# Nanobody substitutions against a bacterial PIN family protein

The target is a bacterial protein of the PIN family, the putative toxin component of a toxin-antitoxin system.

Target sequence: MLKVVLDTNIIVSAVAFGRLPANILERAVEGEFINVTSDFILQEVETVLVKKFRWSIQDAQDVITLLLGFSELVKPQVQIVALDYPPDNHILECAIAGKADLIVTGDKKHLLPLKQYEGIRILSVGAFLDWINTVR

Starting nanobody (VHH), numbered sequentially along the chain: QVQLQESGGGLVQPGGSLRLSCAASGSIAMMVFSGWYRQAPGKQREQVATINYHGDTDYADSVKGRFTISRDNAKNTVYLQMNSLKPEDTAVYYCNALLLDRSRVPTVSWGQGTQVTVSS

Backbone model:
């Protein structure tokens, strides 16, 4: 079963706007791949929904409950300092701890330019959907 | 288990209007987002409109300005108001939702579809 880490902004975009990111979440809920996540990612999702999008704390927590219901939660034990932007290092930490196959992100500045990290491929939303529709 | 039921499809003349409803039944805590999709014969299913729990919407370019998605959270129902209908809008229309039930189980549900035919 393919293991995928979704960057915080992919999850937020799915929940706030829908479109292609929502399709990714639906596929995870339907079991097409395993969503791997961490407390860092979940806390970032909650914070963005509440602070930026003005959701109530309860509504944001219901989204966190939904994510936990279909995701594999990992607790990274190793600090990674590969990038100058610490939140992106936490995405790599999650992927390593969960033995993820892929990271899906919209981050063109730090994560996407790596193309891969220790055998973990790093894809945009569009590239991920093209890849999963072609090979699976 | 949550079920979705579409209604409101039918035969209409070009330029006419229809209102589709998608009623969710079951023990629902939160319908996180929902959407309307359509599939014409021999074509791929395409997204028509989506709406999140807080009412933010998105539309396919082909329907912007003609279609309006809305929701009633108290009734767990999503609507698609379709105005200025064209023959190209002829399709089976499906609703879906990503939701959290009251047992805290995430679910994706699809309706069985309702036919919309625009013809004179």

The complexes described here are modeled, so every structure and binding outcome is a prediction rather than a measurement.

## M30K

If we introduce M30K, we see looser predicted binding. The binder's Met30, in CDR1, rests against target Asp59 and Val63. Lysine gives up that packing, lies against Asp62 and forms salt bridges with both aspartates. Exposed charge pairs compete with water, so they may not repay the lost fit. The starting design remains the template for the next mutant.

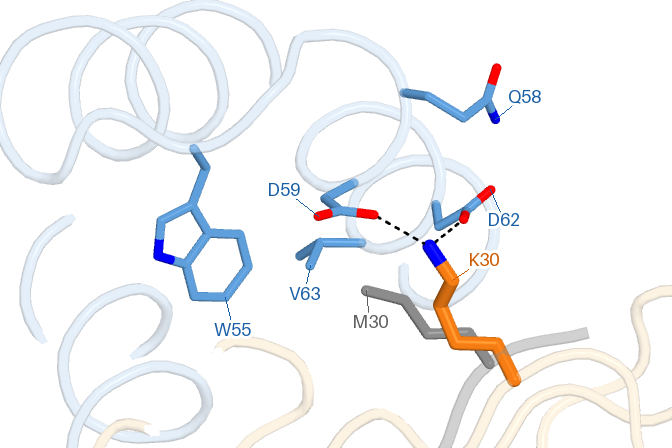
M30K near target Asp59, Asp62 and Val63, with the old side chain in gray, the new one in orange and target residues in blue. Here and below, any dashes link polar atoms that lie close in one sampled model; the text goes by what most predictions agree on, which may be fewer bonds.

## A29R

With A29R, predicted binding improves over the template. Ala29 in CDR1 makes no lasting contact, whereas arginine reaches target Asp62, packing against it and forming a salt bridge. The likely benefit here is that an idle position gains a partner. This mutant becomes the template.

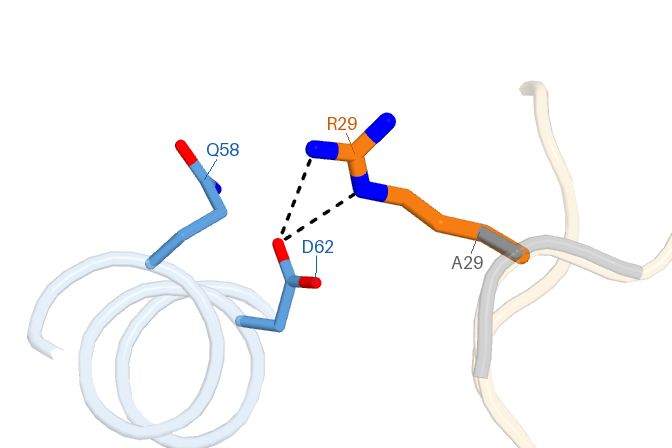
A29R beside target Gln58 and Asp62.

## M30I

The predicted change in binding for M30I is a decrease. In this template Met30 leans on target Asp59, while isoleucine meets Asp62 instead. Both side chains are hydrophobic, so the shorter, branched shape may be what suits this setting less well. Met30 stays.

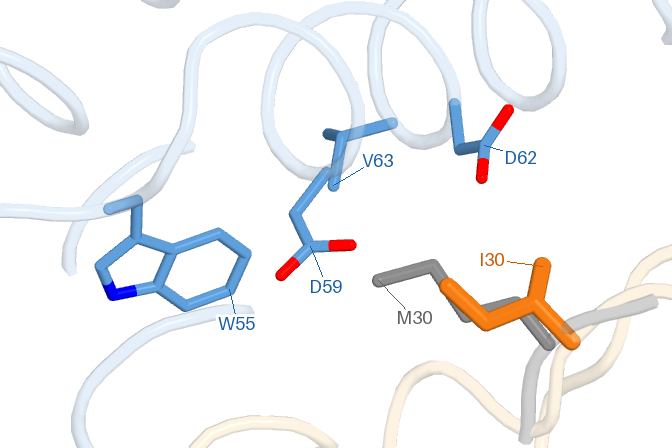
M30I with target Trp55, Asp59, Asp62 and Val63.

## Y53V + H54Q + T107V

The outcome of Y53V + H54Q + T107V is an improvement in predicted binding. In CDR2, Tyr53 lies against target Asp59, but the smaller valine settles on Trp55, a natural hydrophobic partner. Gln54 keeps the histidine's contact with Trp55 and hydrogen bonds to Asp59. Position 107 in CDR3 only grazes target Val29, before and after. The CDR2 changes are the more plausible cause, although no substitution is tested alone. All three enter the template.

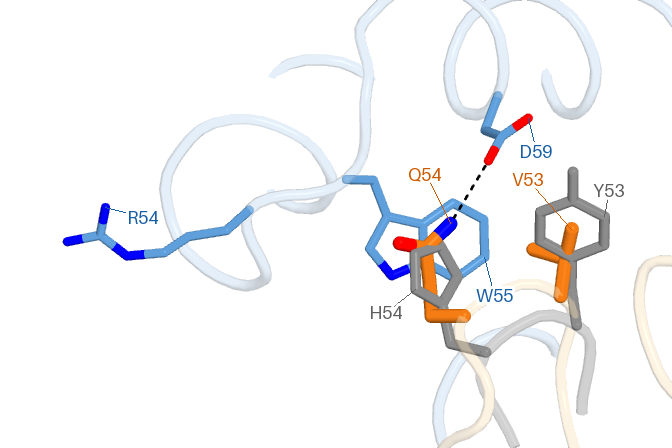
Y53V and H54Q beside target Arg54, Trp55 and Asp59.

## Q54I + L99M + V107I

On introducing Q54I + L99M + V107I, we see steady predicted binding. Ile54 stays on target Trp55 but cannot hydrogen bond to Asp59. In CDR3, positions 99 and 107 still only skim target Leu66 and Val29. Nearby, binder Asn52 loses its bond to the target's Val15 backbone but gains packing, and binder Thr50 bonds to the Phe17 backbone. These shifts may cancel, and the template is unchanged.

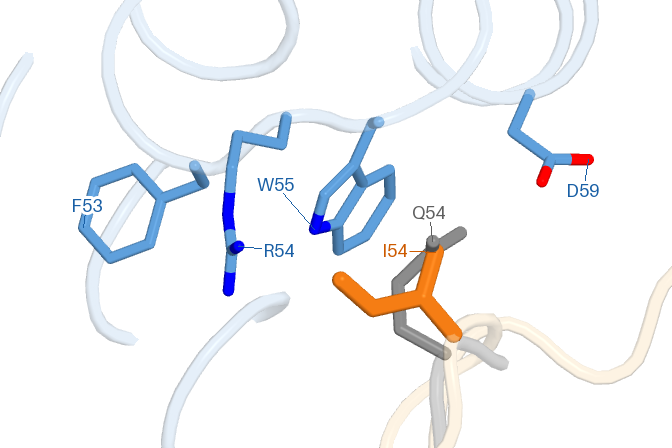
Q54I with target Phe53, Arg54, Trp55 and Asp59.

## M30L + P106G + V108P

With M30L + P106G + V108P, predicted binding deteriorates sharply. Pro106 in CDR3 covers a largely hydrophobic patch of target Val29, Leu66, Gly69 and Phe70, which glycine hardly reaches. Pro108 preserves valine's contacts with target Glu26, Val29 and Glu30, while Leu30 keeps Asp62 but loses Asp59 and Val63. Removing the Pro106 ring, which both packs and stiffens the loop, is a likely cause, but the three effects cannot be separated. None is kept.

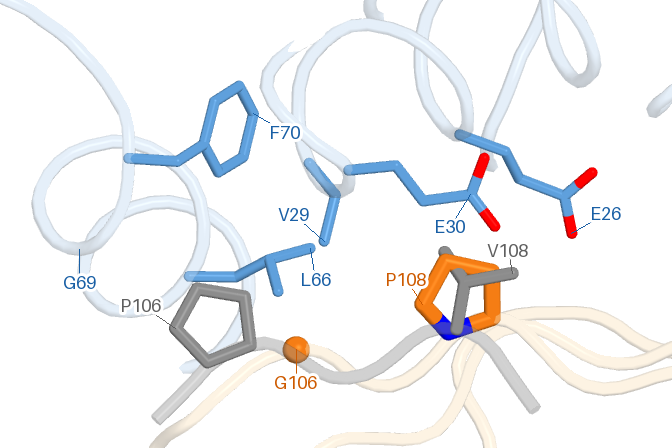
P106G and V108P against target Glu26, Val29, Glu30, Leu66, Gly69 and Phe70.

## D58E

D58E brings essentially no change in predicted binding. The binder's Asp58, in CDR2, packs against target Arg19 and forms a salt bridge with it. The longer glutamate keeps the bridge and moves its packing to Phe17. The site appears to accept either length, and Asp58 stays.

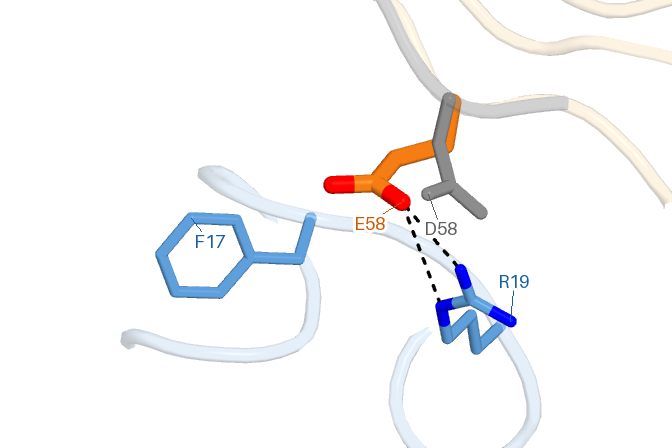
D58E beside target Phe17 and Arg19.

## D58Q

For D58Q, predicted engagement of the target is about the same. The neutral glutamine rests on target Phe17 and gives up the salt bridge to Arg19. That charge pair therefore seems to contribute little, or to be easily replaced. The template keeps Asp58.

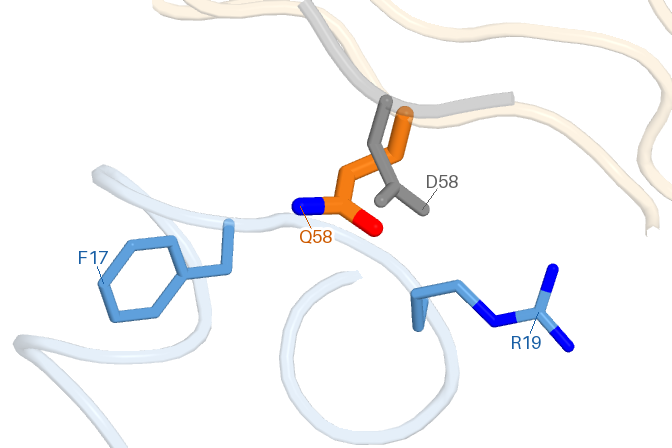
D58Q beside target Phe17 and Arg19.

## L99Y

If we make L99Y, predicted binding stays level. Like leucine, tyrosine at this CDR3 position only brushes target Leu66, so the larger ring finds nothing new to cover. Binder Met30 slips off target Asp59, and Leu98 off Leu25, without evident cost. Leu99 is retained.

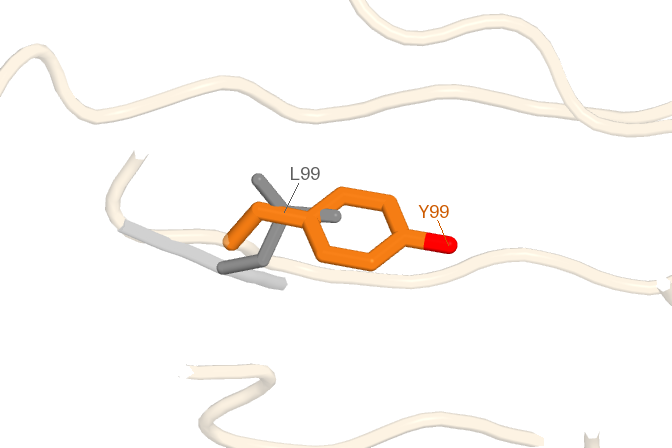
Close-up of L99Y, with no target residue near enough to be drawn.

## Q54S

With Q54S, predicted binding holds steady against the template. Serine still touches target Trp55 but loses the hydrogen bond to Asp59. Elsewhere, binder Met30 loses some packing while Phe33 and Asn52 gain some. Together with the Ile54 mutant, this suggests that the bond to Asp59 is dispensable. Gln54 stays.

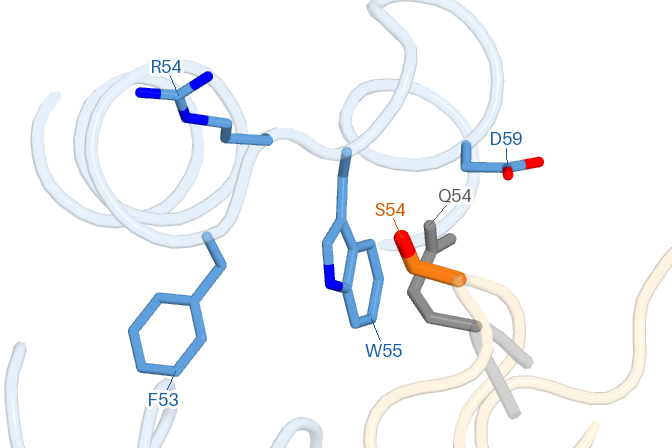
Q54S with target Phe53, Arg54, Trp55 and Asp59.

## R29Q + V53Y + V108Y

The predicted change for R29Q + V53Y + V108Y is a large decrease in binding. Gln29 offers target Asp62 a hydrogen bond in place of the salt bridge and packing. Tyr53 leaves Trp55 for Asp59, reversing the earlier move. Tyr108 keeps valine's contacts and hydrogen bonds to target Glu26, while binder Asn96 loses its own bond to that residue. Bulk at 108 or the lost Trp55 contact could be responsible, but neither is isolated. The template stands.

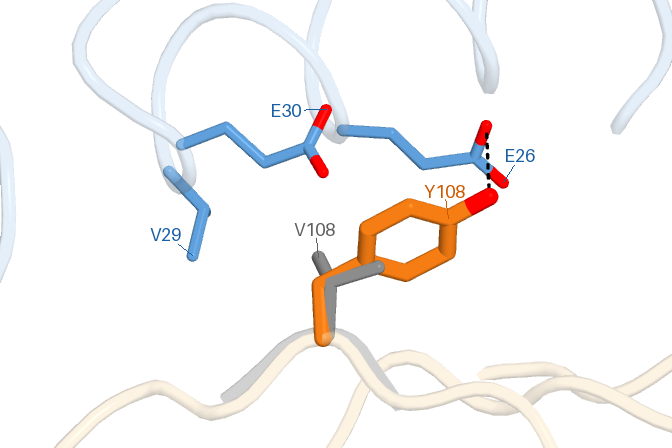
V108Y against target Glu26, Val29 and Glu30.

## M30I in the current template

This time, the outcome of M30I is little change in predicted binding. Met30 now touches target Asp59, Asp62 and Val63. Isoleucine keeps both aspartates, while binder Val32 takes over the contact with Val63. That compensation may explain why a substitution that cost something earlier is tolerated here: its effect depends on its neighbors. Met30 is kept.

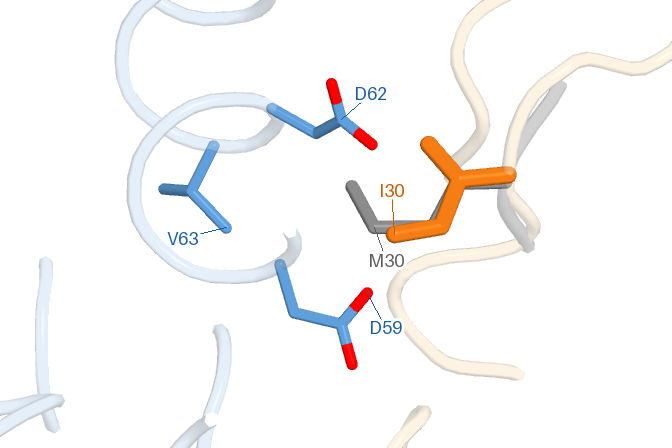
M30I with target Asp59, Asp62 and Val63.

## Q54E + V107M + V108M

Introducing Q54E + V107M + V108M gives much looser predicted binding. Glu54 remains on target Trp55 and bonds to the Ser56 backbone, but it puts a negative charge beside Asp59. Met108 retains target Glu26 while losing Val29 and Glu30, and position 107 remains peripheral. Charge repulsion and poorer CDR3 packing are both reasonable explanations. None of these substitutions is carried forward.

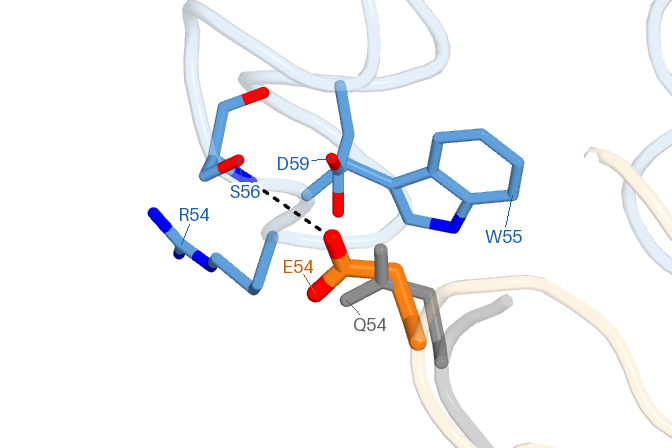
Q54E with target Arg54, Trp55, Ser56 and Asp59.

## F33P + N96E + L99W

With F33P + N96E + L99W, predicted binding falls far below the template. In the template, Phe33 in CDR1 sits on target Ala22, Asn96 in CDR3 hydrogen bonds to Glu26, and Leu99 lies at the margin. The mutant cannot be placed reliably on the target, so its contacts are unknown. Proline could distort the backbone and glutamate could repel Glu26, but these are only chemical guesses. The template is unchanged.

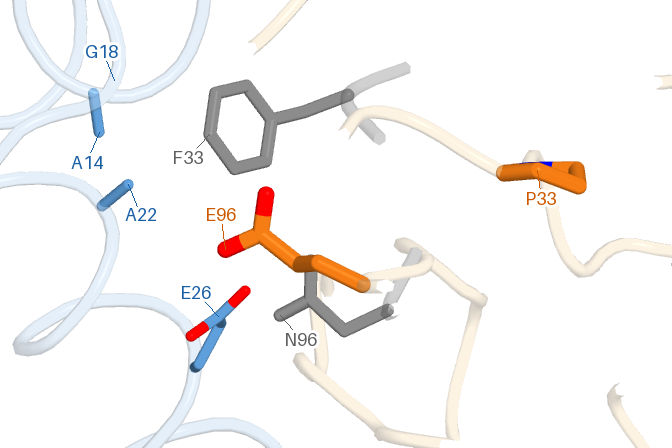
F33P and N96E, laid onto the template's pose, near target Ala14, Gly18, Ala22 and Glu26.

## D58N

D58N produces no appreciable change in predicted binding. Asparagine replaces the salt bridge to target Arg19 with a hydrogen bond, and binder Lys64 now lies near that arginine, positive beside positive. As with glutamine, the negative charge at 58 appears optional. Asp58 remains.

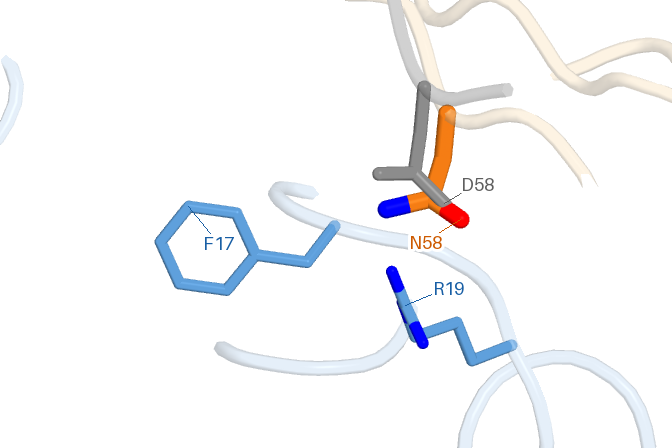
D58N beside target Phe17 and Arg19.

## F33Y + D58G + V108I

The outcome of F33Y + D58G + V108I is roughly unchanged predicted engagement. Tyr33 extends the ring's contact from target Ala22 to Ala14, Val15 and Glu26, and hydrogen bonds to Glu26. Gly58 lets go of Arg19, and Ile108 keeps Glu26 and Val29 but loses Glu30. Gains may offset losses, or each substitution may simply be mild. The template stays as it is.

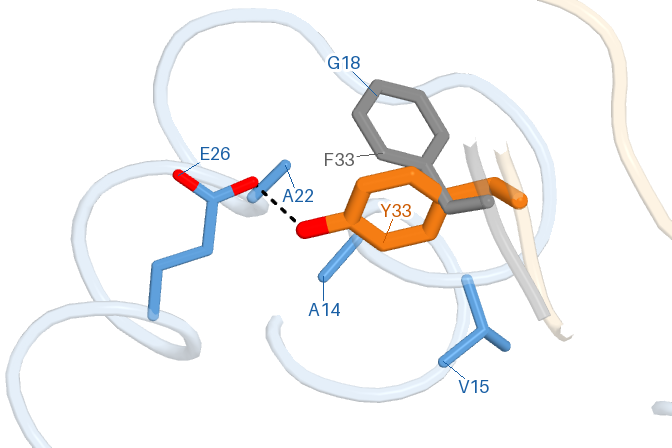
F33Y among target Ala14, Val15, Gly18, Ala22 and Glu26.

## R29G

If we introduce R29G, predicted binding is about the same. Glycine abandons the packing and salt bridge with target Asp62, but the binder's Arg104, in CDR3, now forms a bridge to it, as it did in the starting design. This handover may explain why a residue that helped on arrival can be removed so cheaply. Arg29 is kept.

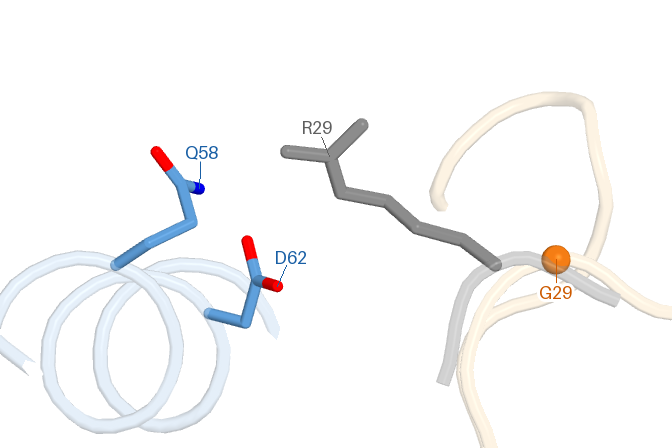
R29G beside target Gln58 and Asp62.

## D56V

With D56V, predicted binding improves on the template. Asp56 in CDR2 only grazes target Ala16, and valine lightly touches Ala16 and Phe17. Such faint contacts do not explain the gain, although removing a charge beside nonpolar residues may help. Val56 joins the template.

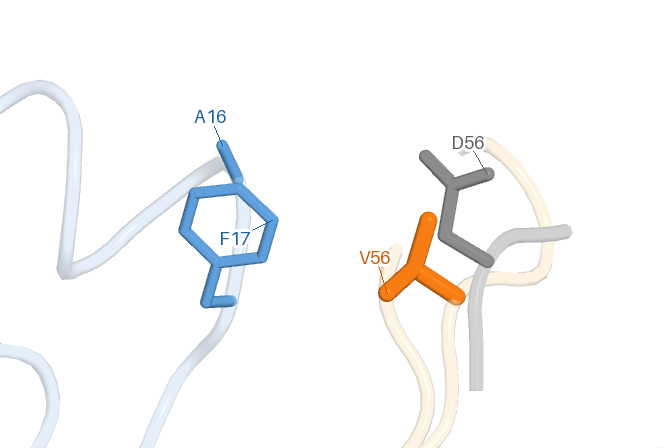
D56V beside target Ala16 and Phe17.

## The resulting design

The best design overall carries A29R + Y53V + H54Q + D56V + T107V. It is predicted to bind far better than the starting nanobody, with a confidently modeled interface.

Final sequence: QVQLQESGGGLVQPGGSLRLSCAASGSIRMMVFSGWYRQAPGKQREQVATINVQGVTDYADSVKGRFTISRDNAKNTVYLQMNSLKPEDTAVYYCNALLLDRSRVPVVSWGQGTQVTVSS

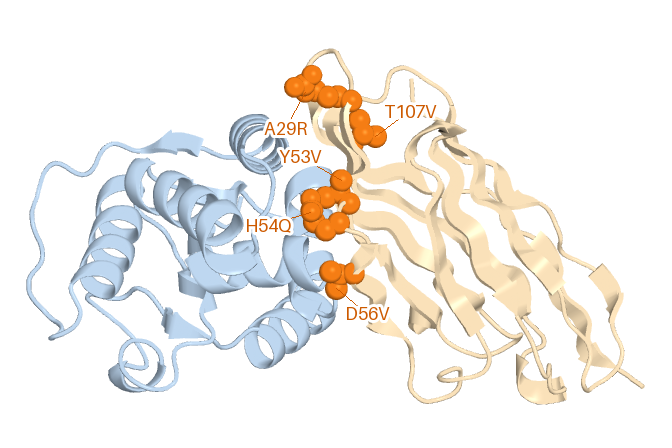
The whole final complex, with the target in pale blue, the binder in pale orange and side chains that differ from the start as orange spheres.

## What this target wants from a binder

The predictions favor hydrophobic cover for the target's helical surface around Leu25, Val29, Leu66 and Phe70, supplied by binder Leu98, Leu100, Pro106 and a compact, branched residue at 108. They also favor keeping an aromatic ring at 33 over target Ala22, and Asn96 as a neutral partner for Glu26. Binder Val32 and Asn52 hold the target's Val15 and Ala16 region. Much of this rests on modeled contacts and combined mutants, so individual contributions remain uncertain.

Near target Asp62, the favored arrangement is methionine at binder position 30 and an arginine within reach, at 29 or 104. In CDR2, the predictions favor valine at 53 against target Trp55, an uncharged residue at 54, and valine over aspartate at 56. Position 58 tolerates varied side chains, and 99 and 107 make little contact.

Lysine at 30 is disfavored on its own. Acidic residues facing target Asp59 or Glu26, proline at 33, glycine at 106, and tyrosine, methionine or proline at 108 appear only in combinations with much weaker predicted binding, and are best avoided unless tested singly.